The target is a helix-turn-helix transcriptional regulator from Vibrio parahaemolyticus.

Target sequence: MELSKPTKLLATGKVLELLGVSRSSLDKLGQDGKFPKPLRVVKNRNSWPDSEVRMMILVFSSDASDDVIKSKVKEIEEARKGLI

Starting antibody Fv, numbered sequentially along each chain: VH: EVQLQQSGAEIVRSGASVKLSCAASGFTITIYLMHWVKQRPEQGLEWIGWIFAGEDVTAYAPKFQGKATMTADTSSNTAYLQLSRLTSEDTAVYFCNGRRRLPSGNLKDYWGQGTTLTVSS VL: DVLMTQTPLSLPVSLGDQASISCRSSQSLLHSDGYSYLEWYLQKPGQSPKLLIYKVSNRFSGVPDRFSGSGSGTDFTLKISRVEAEDLGVYYCFQKSGSLRTFGGGTKLEIK

Folding the sequences together gives this model.
């Protein structure tokens, strides 16, 4: 078994670039439960683990329904509780 | 401009192995599903599998389990298909395909030009 | 495995004709989300396959509106309202239900 790359925290700008969406579209995805909520390590600075962003890219690319997308987001956010 | 450039034609003896390459430019393979497709002479298309190099995840058609191994090298932005224990059944053109769906619903779908593999006795 | 059967195997046409190609799956392609994940590809001689239609009826970017897809369950159809010379080649249907993918056997669209 091989571990993946070390987790990096991505700022909003990098996430927008990787997803190919506007800031308002990212906010909408988050509001709709279709993208994990950001971590706030520094006040007023949103960040996301890079592995979570890549997992969501995979989920979108798999033609997943909205229900499957939302369920995956819940899984990701629940997994964070185990790490904190 | 996006391009998938596949390696050149190969002639390989039965029983050997071969490794075919698919080099991407204009996008990063770590955020695309990279598919491989086989086409035998005078026959249709067969899906081999996909690799998502960003998370080292793969899926293979049952027929190709044990026959095909998909890998990627993120530093060279290249996907690979290794075929083992070659037989005449492996003589075919092999295509790579990069596919991604954006959150907007837009699809990105790019094909390489294909690599001809000939397995000799 | 989901088997995909295309008919006819060969479809000779005159330019300007309507063409209709059938694809049948061995089991329903209807996903629990209410969509069927069925695509159509065109492969012109000497070229790689190109996506035409996804999710039964959605045209891929740059595909002319003379191409239309329809169907449900196990029976799907690709129609070309007015065949042009650039449309000639082999058409494949492709299913994406579950974790596996399967192509149909192909239909060659050619001039009479």
């Amino acid at each position: 078994m091989e571990l993946s790359k070390p987790t990096k925290l991505l700022a909003t700008g990098k996430v927008l670039e990787l997803l190919g969406v506007s800031r308002s579209s990212l906010d909408k995805l988050g509001q709709d439960g279709k993208f994990p909520k950001p971590l706030r390590v520094v006040k007023n600075r949103n960040s996301w683990p890079d592995s979570e962003v890549r997992m969501m890219i995979l989920v979108f690319s798999s033609d997943a329904s909205d229900d499957v997308i939302k369920s995956k987001v819940k899984e990701i956010e629940e997994a964070r509780k185990g790490l904190i | 401009e996006v391009q998938l450039q596949q390696s050149g034609a190969e002639i390989v003896r039965s029983g050997a192995s071969v490794k075919l390459s698919c080099a991407a430019s204009g996008f990063t393979i770590t955020i695309y599903l990279m598919h491989w497709v086989k086409q035998r002479p005078e026959q249709g298309l067969e899906w081999i599998g996909w690799i998502f190099a960003g998370e080292d995840v793969t899926a293979y058609a049952p027929k190709f389990q044990g026959k095909a191994t998909m890998t990627a090298d993120t530093s060279s932005n290249t996907a690979y298909l290794q075929l083992s224990r070659l037989t005449s059944e492996d003589t075919a053109v092999y295509f790579c395909n990069g596919r991604r769906r954006l959150p907007s619903g837009n699809l990105k779908d790019y094909w390489g030009q294909g690599t001809t593999l000939t397995v000799s006795s | 495995d989901v088997l995909m059967t295309q008919t006819p195997l060969s479809l000779p046409v005159s330019l300007g004709d309507q063409a209709s190609i059938s694809c049948r799956s061995s089991q329903s392609l209807l996903h629990s989300d209410g969509y069927s994940y069925l695509e159509w590809y065109l492969q012109k001689p000497g070229q790689s396959p190109k996506l035409l239609i996804y999710k039964v009826s959605n045209r891929f970017s740059g595909v002319p509106d003379r191409f239309s897809g329809s169907g449900s369950g196990t029976d799907f159809t690709l129609k070309i309202s007015r065949v042009e010379a650039e449309d000639l080649g082999v058409y494949y249907c492709f299913q994406k239900s579950g974790s596996l993918r399967t192509f149909g056997g192909g239909t060659k669209l050619e001039i009479k």

Every structure and binding outcome described here is a computational prediction, not a measurement.

## Variant 1

With heavy-chain p.Arg101Met and light-chain p.Asp33Gly and p.Lys96Arg, the binder is a predicted hit comparable to its parent, the starting design. Methionine keeps the backbone hydrogen bond to target Ser61 but loses arginine's packing on Phe60 and salt bridge to Asp63. Light-chain Arg96 still pairs with target Asp63, while light-chain Gly33 only grazes target Ser65. The changes are not kept.

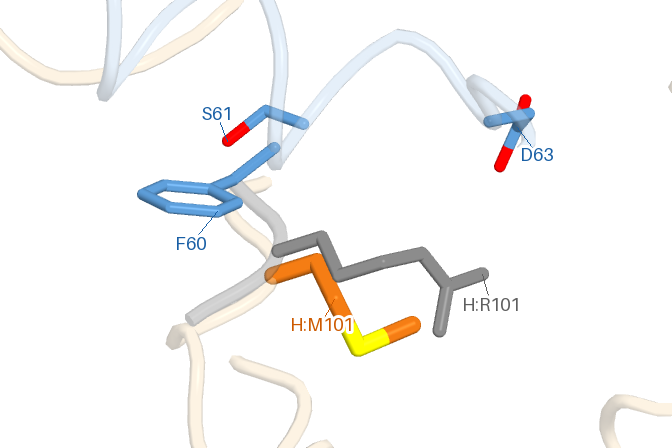
Heavy-chain p.Arg101Met near target Phe60, Ser61 and Asp63, with the old side chain gray, the new one orange and target residues blue. Here and below, any dashes link polar atoms that lie close in one sampled model; the text goes by what most predictions agree on, which may be fewer bonds.

## Variant 2

Once light-chain p.Asp33Trp is introduced, the binder is predicted to hold the target more loosely. Aspartate rests against target Ser65, which the much larger tryptophan hardly touches, and heavy-chain Arg101 loses its backbone hydrogen bond to target Ser61. The bulky ring may shift the fit, and the parent stays.

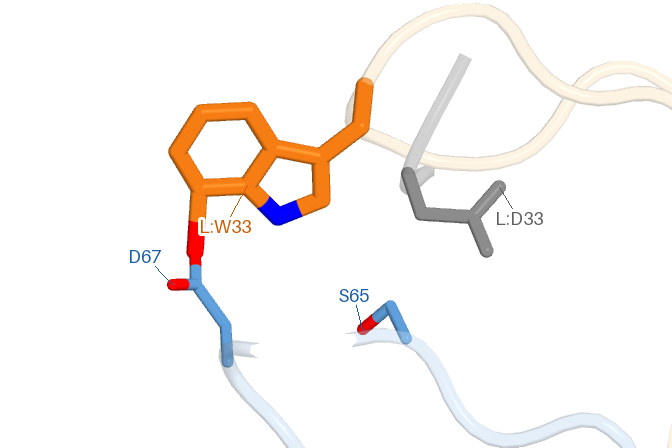
Light-chain p.Asp33Trp beside target Ser65 and Asp67.

## Variant 3

Assessed for target binding, heavy-chain p.Arg101Asn is predicted to bind more strongly than the parent. This CDR-H3 residue trades its salt bridge with target Asp63 for a hydrogen bond. It keeps its other contacts and adds packing on target Ser61 and a hydrogen bond to the Phe60 backbone. A short amide seems to suit this helix end better than a long, charged side chain. This variant becomes the parent.

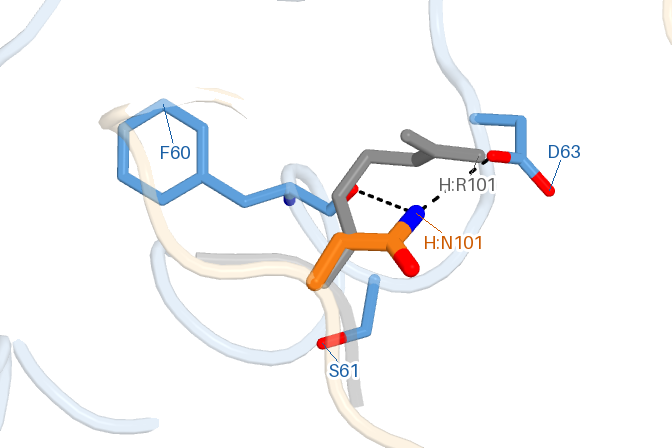
Heavy-chain p.Arg101Asn with target Phe60, Ser61 and Asp63.

## Variant 4

The binder with heavy-chain p.Asn101Arg and light-chain p.Lys96Arg and p.Arg101His is a far weaker predicted hit than the parent. The reversion restores a salt bridge to target Asp63 but gives up the Phe60 contacts. In light-chain CDR-L3, position 96 loses its own bridge to target Asp63, and His101 makes no lasting contact. Variant 3 suggests that the reversion explains part of the drop. None of the changes is kept.

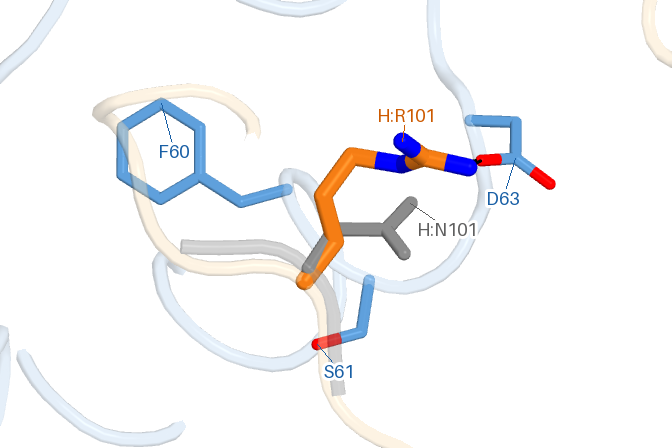
Heavy-chain p.Asn101Arg with target Phe60, Ser61 and Asp63.

## Variant 5

With heavy-chain p.Arg100Thr in place, the binder is expected to bind far more loosely. Arginine extends from CDR-H3 to hydrogen-bond with the backbone of target Leu18, whereas threonine bonds to Ser61. Neighbouring heavy-chain Asn101 also loses its bond to the target Phe60 backbone. Arginine's reach probably helps position the loop, and it stays.

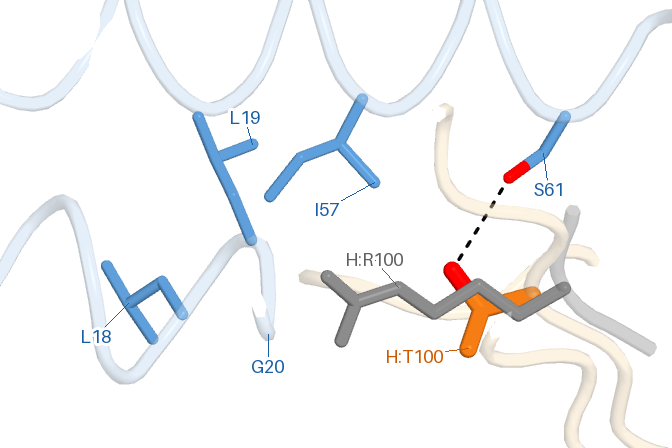
Heavy-chain p.Arg100Thr among target Leu18, Leu19, Gly20, Ile57 and Ser61.

## Variant 6

When heavy-chain p.Gly54Thr and p.Glu55Leu are assessed with light-chain p.Asp33Lys, computed binding is weaker than the parent's. In heavy-chain CDR-H2, Thr54 still hydrogen-bonds to target Arg54, but Leu55 cannot form glutamate's salt bridge, and Phe52 stops packing on that arginine. Light-chain Lys33 gains a salt bridge to target Asp67. No change is tested alone, so the cause remains open, and the parent stays.

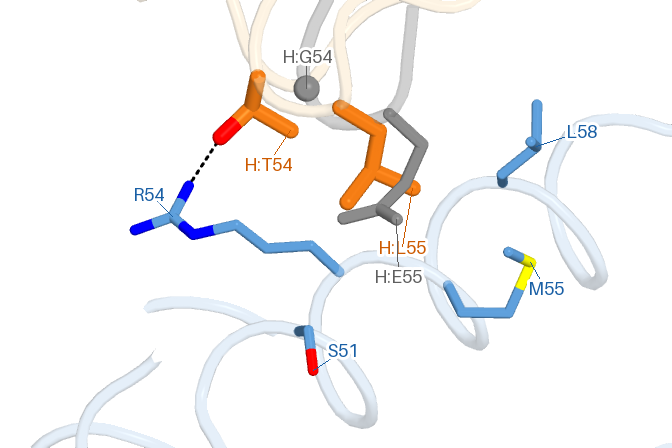
Heavy-chain p.Glu55Leu and p.Gly54Thr facing target Ser51, Arg54, Met55 and Leu58.

## Variant 7

Heavy-chain p.Leu33Asp gives a far weaker predicted hit than the parent. This CDR-H1 leucine lies against target Leu58 and Ser61. The aspartate variant cannot be placed reliably on the target, so its contacts are unknown. Burying a charge beside a hydrophobic side chain is a likely penalty, and leucine is retained.

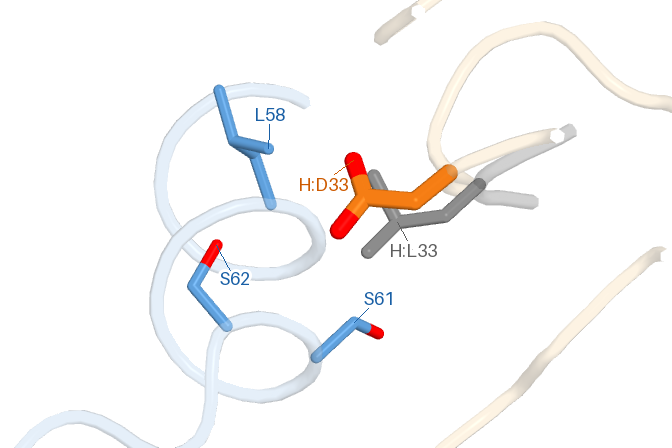
Heavy-chain p.Leu33Asp laid onto the parent's pose, with target Leu58, Ser61 and Ser62.

## Variant 8

Once heavy-chain p.Leu33Gln is made, the modelled binder holds the target far more loosely. Glutamine only brushes target Leu58, Ser61 and Ser62, and heavy-chain Phe52 and Glu55 lose packing on target Arg54 and Ser51, respectively. Since a neutral polar residue also fares badly, the position appears to need hydrophobic packing. Leucine again stays.

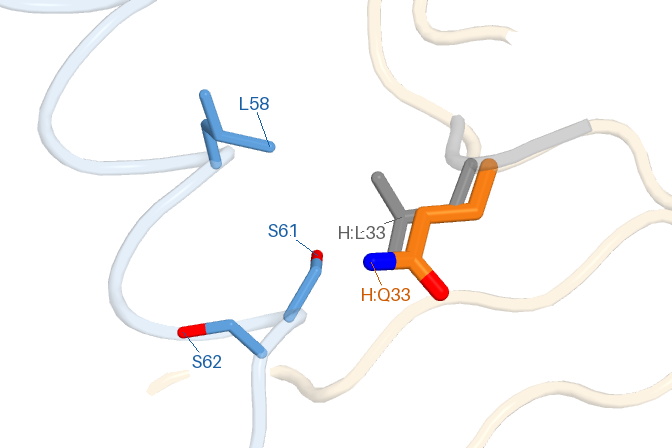
Heavy-chain p.Leu33Gln beside target Leu58, Ser61 and Ser62.

## Variant 9

Assessed against the target, heavy-chain p.Ile31Leu is predicted to bind more strongly than the parent. Packing by this CDR-H1 residue moves from target Ile57 to Leu18. The two side chains are hydrophobic isomers, so the gain probably comes from shape, with leucine branching farther from the backbone. The change is carried forward.

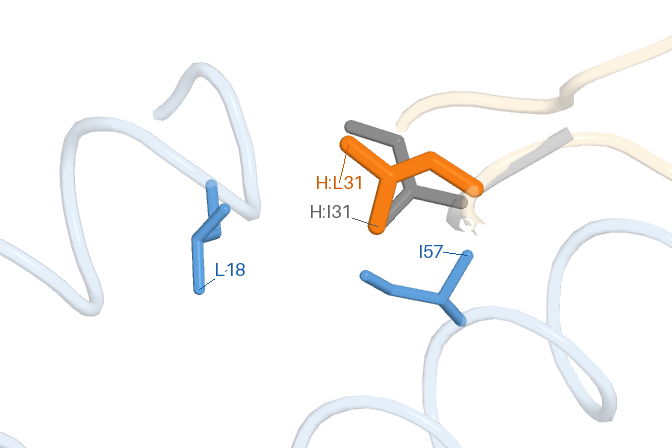
Heavy-chain p.Ile31Leu with target Leu18 and Ile57.

## Variant 10

With heavy-chain p.Leu102Val and p.Pro103Val and light-chain p.Arg101Lys, the binder is a weaker predicted hit. Proline covers a hydrophobic patch of target Leu19, Val21, Leu29 and Phe60, while its replacement reaches only Val21, although heavy-chain Val102 picks up target Leu19 and Phe60. Hydrogen bonds to the target backbone are also lost, at Phe60 from heavy-chain Asn101 and at Ser62 from light-chain position 101. Proline's rigid ring may help shape CDR-H3, but its effect is not isolated. The parent stays.

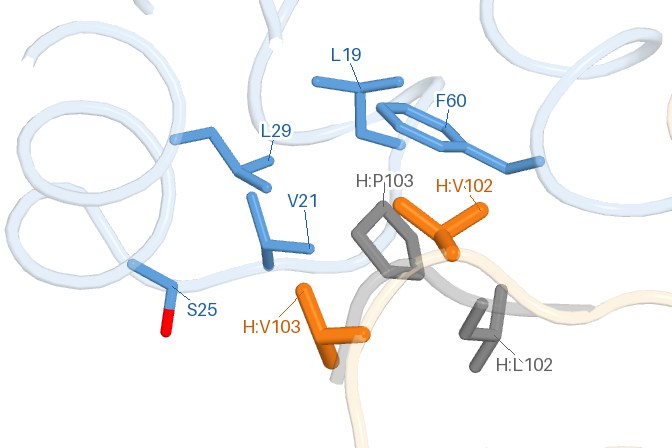
Heavy-chain p.Pro103Val and p.Leu102Val near target Leu19, Val21, Ser25, Leu29 and Phe60.

## Variant 11

After heavy-chain p.Leu33Ser, p.Leu102Gly and p.Pro103Gly, the binder is predicted to bind far more loosely, and no dependable complex emerges. The changes remove side chains that cover target Leu58 and the patch around Phe60, and the glycines probably make CDR-H3 more flexible. Judging by variants 7 and 8, the polar residue at heavy-chain position 33 could be damaging enough alone. All are discarded.

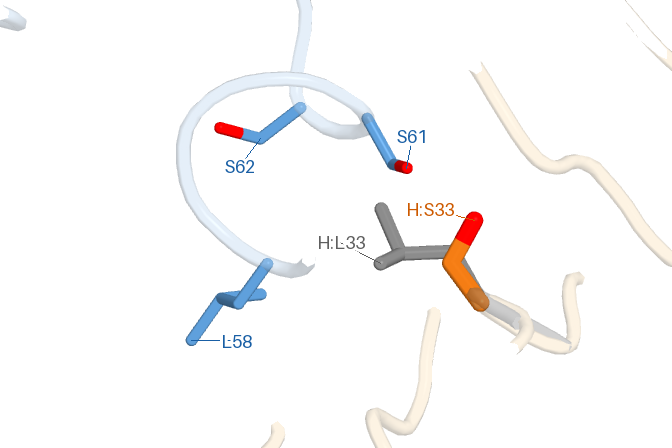
Heavy-chain p.Leu33Ser laid onto the parent's pose, with target Leu58, Ser61 and Ser62.

## Variant 12

For heavy-chain p.Thr28Asp with light-chain p.His31Asp and p.Tyr37Leu, computed binding is stronger than the parent's. The direct contacts do not explain why: before and after, heavy-chain position 28 has no stable partner, and light-chain positions 31 and 37 lie against target Ser65 and Asp63, respectively.

Elsewhere, hydrogen bonds appear from heavy-chain Thr30 to target Arg54, heavy-chain Arg100 to the target Leu19 backbone, and light-chain Ser32 to target Ser65. Heavy-chain Gly54 and Glu55 lose their polar links to target Arg54. The interface may have settled differently, and the changes pass together into the new parent.

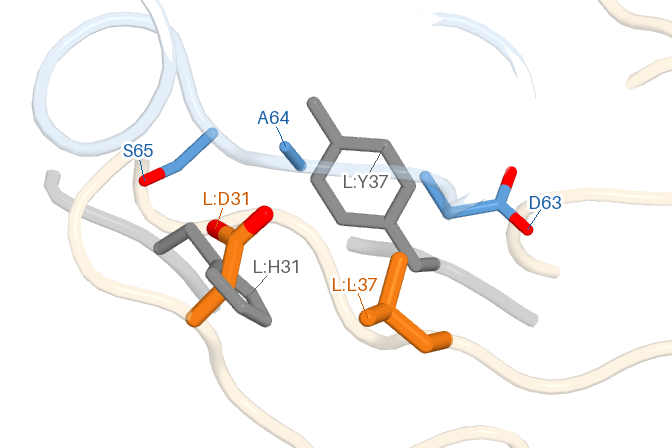
Light-chain p.Tyr37Leu and p.His31Asp along target Asp63, Ala64 and Ser65.

## Variant 13

The binder with heavy-chain p.Asn101Arg and p.Leu102Gly and light-chain p.Asp31His is a weaker predicted hit than the parent. Arginine again forms a salt bridge to target Asp63 at the expense of the hydrogen bond to the Phe60 backbone. Heavy-chain position 102 remains marginal, and light-chain position 31 still meets target Ser65. Losing asparagine is thus the likeliest cause, and the parent stays.

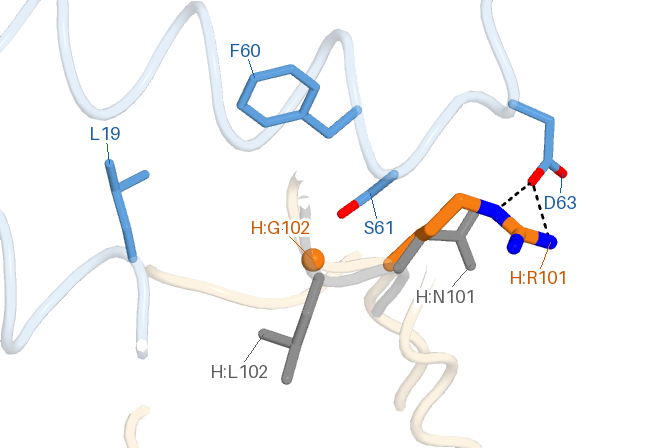
Heavy-chain p.Asn101Arg and p.Leu102Gly with target Leu19, Phe60, Ser61 and Asp63.

## Variant 14

Once heavy-chain p.Asn101Arg and light-chain p.Asp31His and p.Leu37Tyr are combined, the binder is expected to bind more loosely. Target Asp63 gains salt bridges from heavy-chain Arg99 and Arg101, and its backbone gains a hydrogen bond from light-chain Tyr37. However, hydrogen bonds to target Ser65 and to the backbones of Phe60 and Asp66 disappear. Extra charge pairing apparently does not make up for them, and the reversions are dropped.

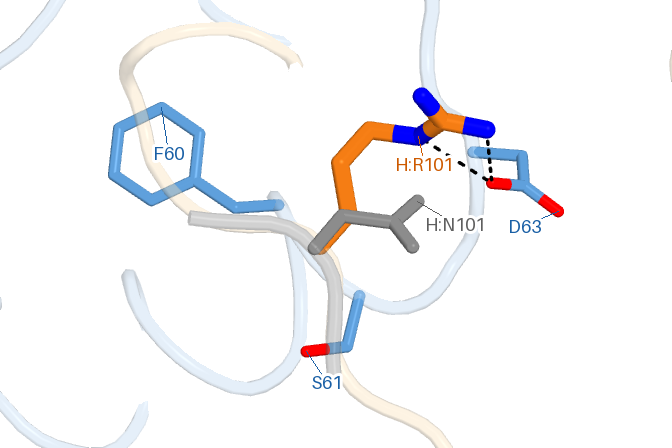
Heavy-chain p.Asn101Arg beside target Phe60, Ser61 and Asp63.

## Variant 15

Assessed for target binding, heavy-chain p.Glu55Asp is predicted to bind about as strongly as the parent. The shorter acid forms a salt bridge with target Arg54 but no longer lies against Ser51 and Met55. These effects, along with shifts in hydrogen bonds elsewhere, may roughly cancel. Glutamate is retained.

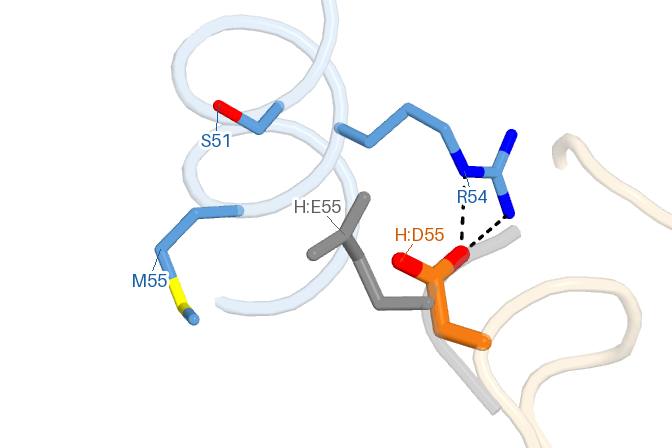
Heavy-chain p.Glu55Asp facing target Ser51, Arg54 and Met55.

## Variant 16

Light-chain p.Ser32Thr gives a predicted hit comparable to the parent. Both residues offer a hydroxyl from CDR-L1 and hydrogen-bond to target Ser65, so the extra methyl group seems to add little. Serine stays.

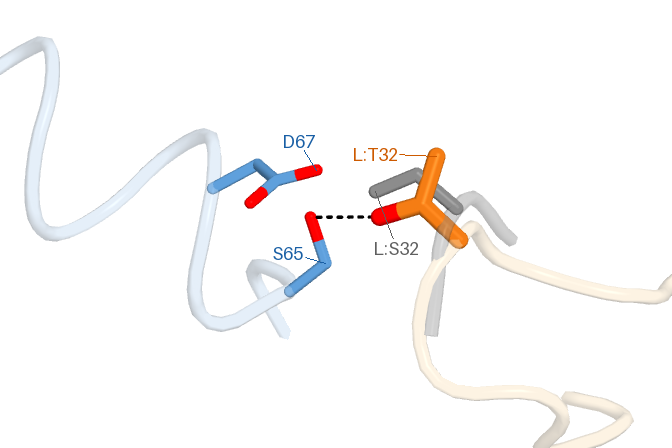
Light-chain p.Ser32Thr near target Ser65 and Asp67.

## What the predictions favor

The best design is variant 12, which is predicted to bind far more strongly than the start. It carries heavy-chain p.Thr28Asp, p.Ile31Leu and p.Arg101Asn, with light-chain p.His31Asp and p.Tyr37Leu.

Final sequence: VH: EVQLQQSGAEIVRSGASVKLSCAASGFDITLYLMHWVKQRPEQGLEWIGWIFAGEDVTAYAPKFQGKATMTADTSSNTAYLQLSRLTSEDTAVYFCNGRRNLPSGNLKDYWGQGTTLTVSS VL: DVLMTQTPLSLPVSLGDQASISCRSSQSLLDSDGYSLLEWYLQKPGQSPKLLIYKVSNRFSGVPDRFSGSGSGTDFTLKISRVEAEDLGVYYCFQKSGSLRTFGGGTKLEIK

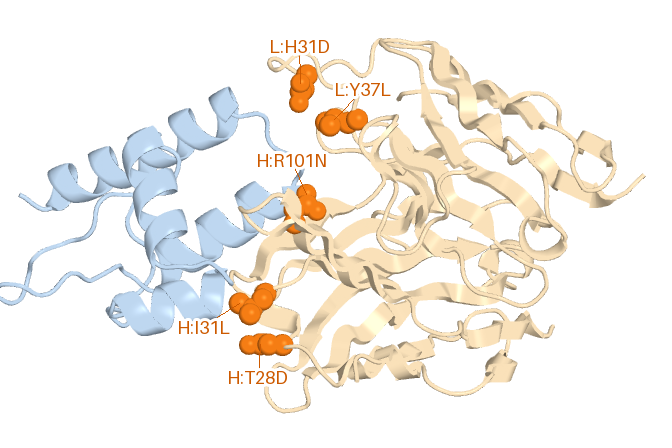
The final complex, with the target pale blue, the binder pale orange and side chains that differ from the start as orange spheres.

The predictions favor hydrophobic cover for the target's helices. Heavy-chain Leu33, Trp50, Phe52 and Val57 gather around target Leu58, heavy-chain Leu31 meets target Leu18, and heavy-chain Pro103 sits on target Val21, Leu29 and Phe60. They also favor CDR-H3 side chains that hydrogen-bond to the target backbone: a long arginine at heavy-chain position 100 for target Leu18 and Leu19, and a compact asparagine at 101 for target Phe60.

On the polar side, the favored design pairs light-chain Lys96 with target Asp63 and offers target Ser65 a small hydroxyl residue at light-chain position 32. Light-chain Asp31 and Leu37 are supported only as a set with heavy-chain Asp28. Either acid serves at heavy-chain position 55, beside target Arg54.

The predictions argue against polar or charged residues at heavy-chain position 33, shortening heavy-chain Arg100 to threonine, and tryptophan at light-chain position 33. Replacing heavy-chain Pro103 also looks unfavorable, though it is tried only alongside other changes. Arginine at heavy-chain position 101 is disfavored despite its salt bridge, which suggests that close fit and hydrogen bonding matter more near target Asp63 than added positive charge.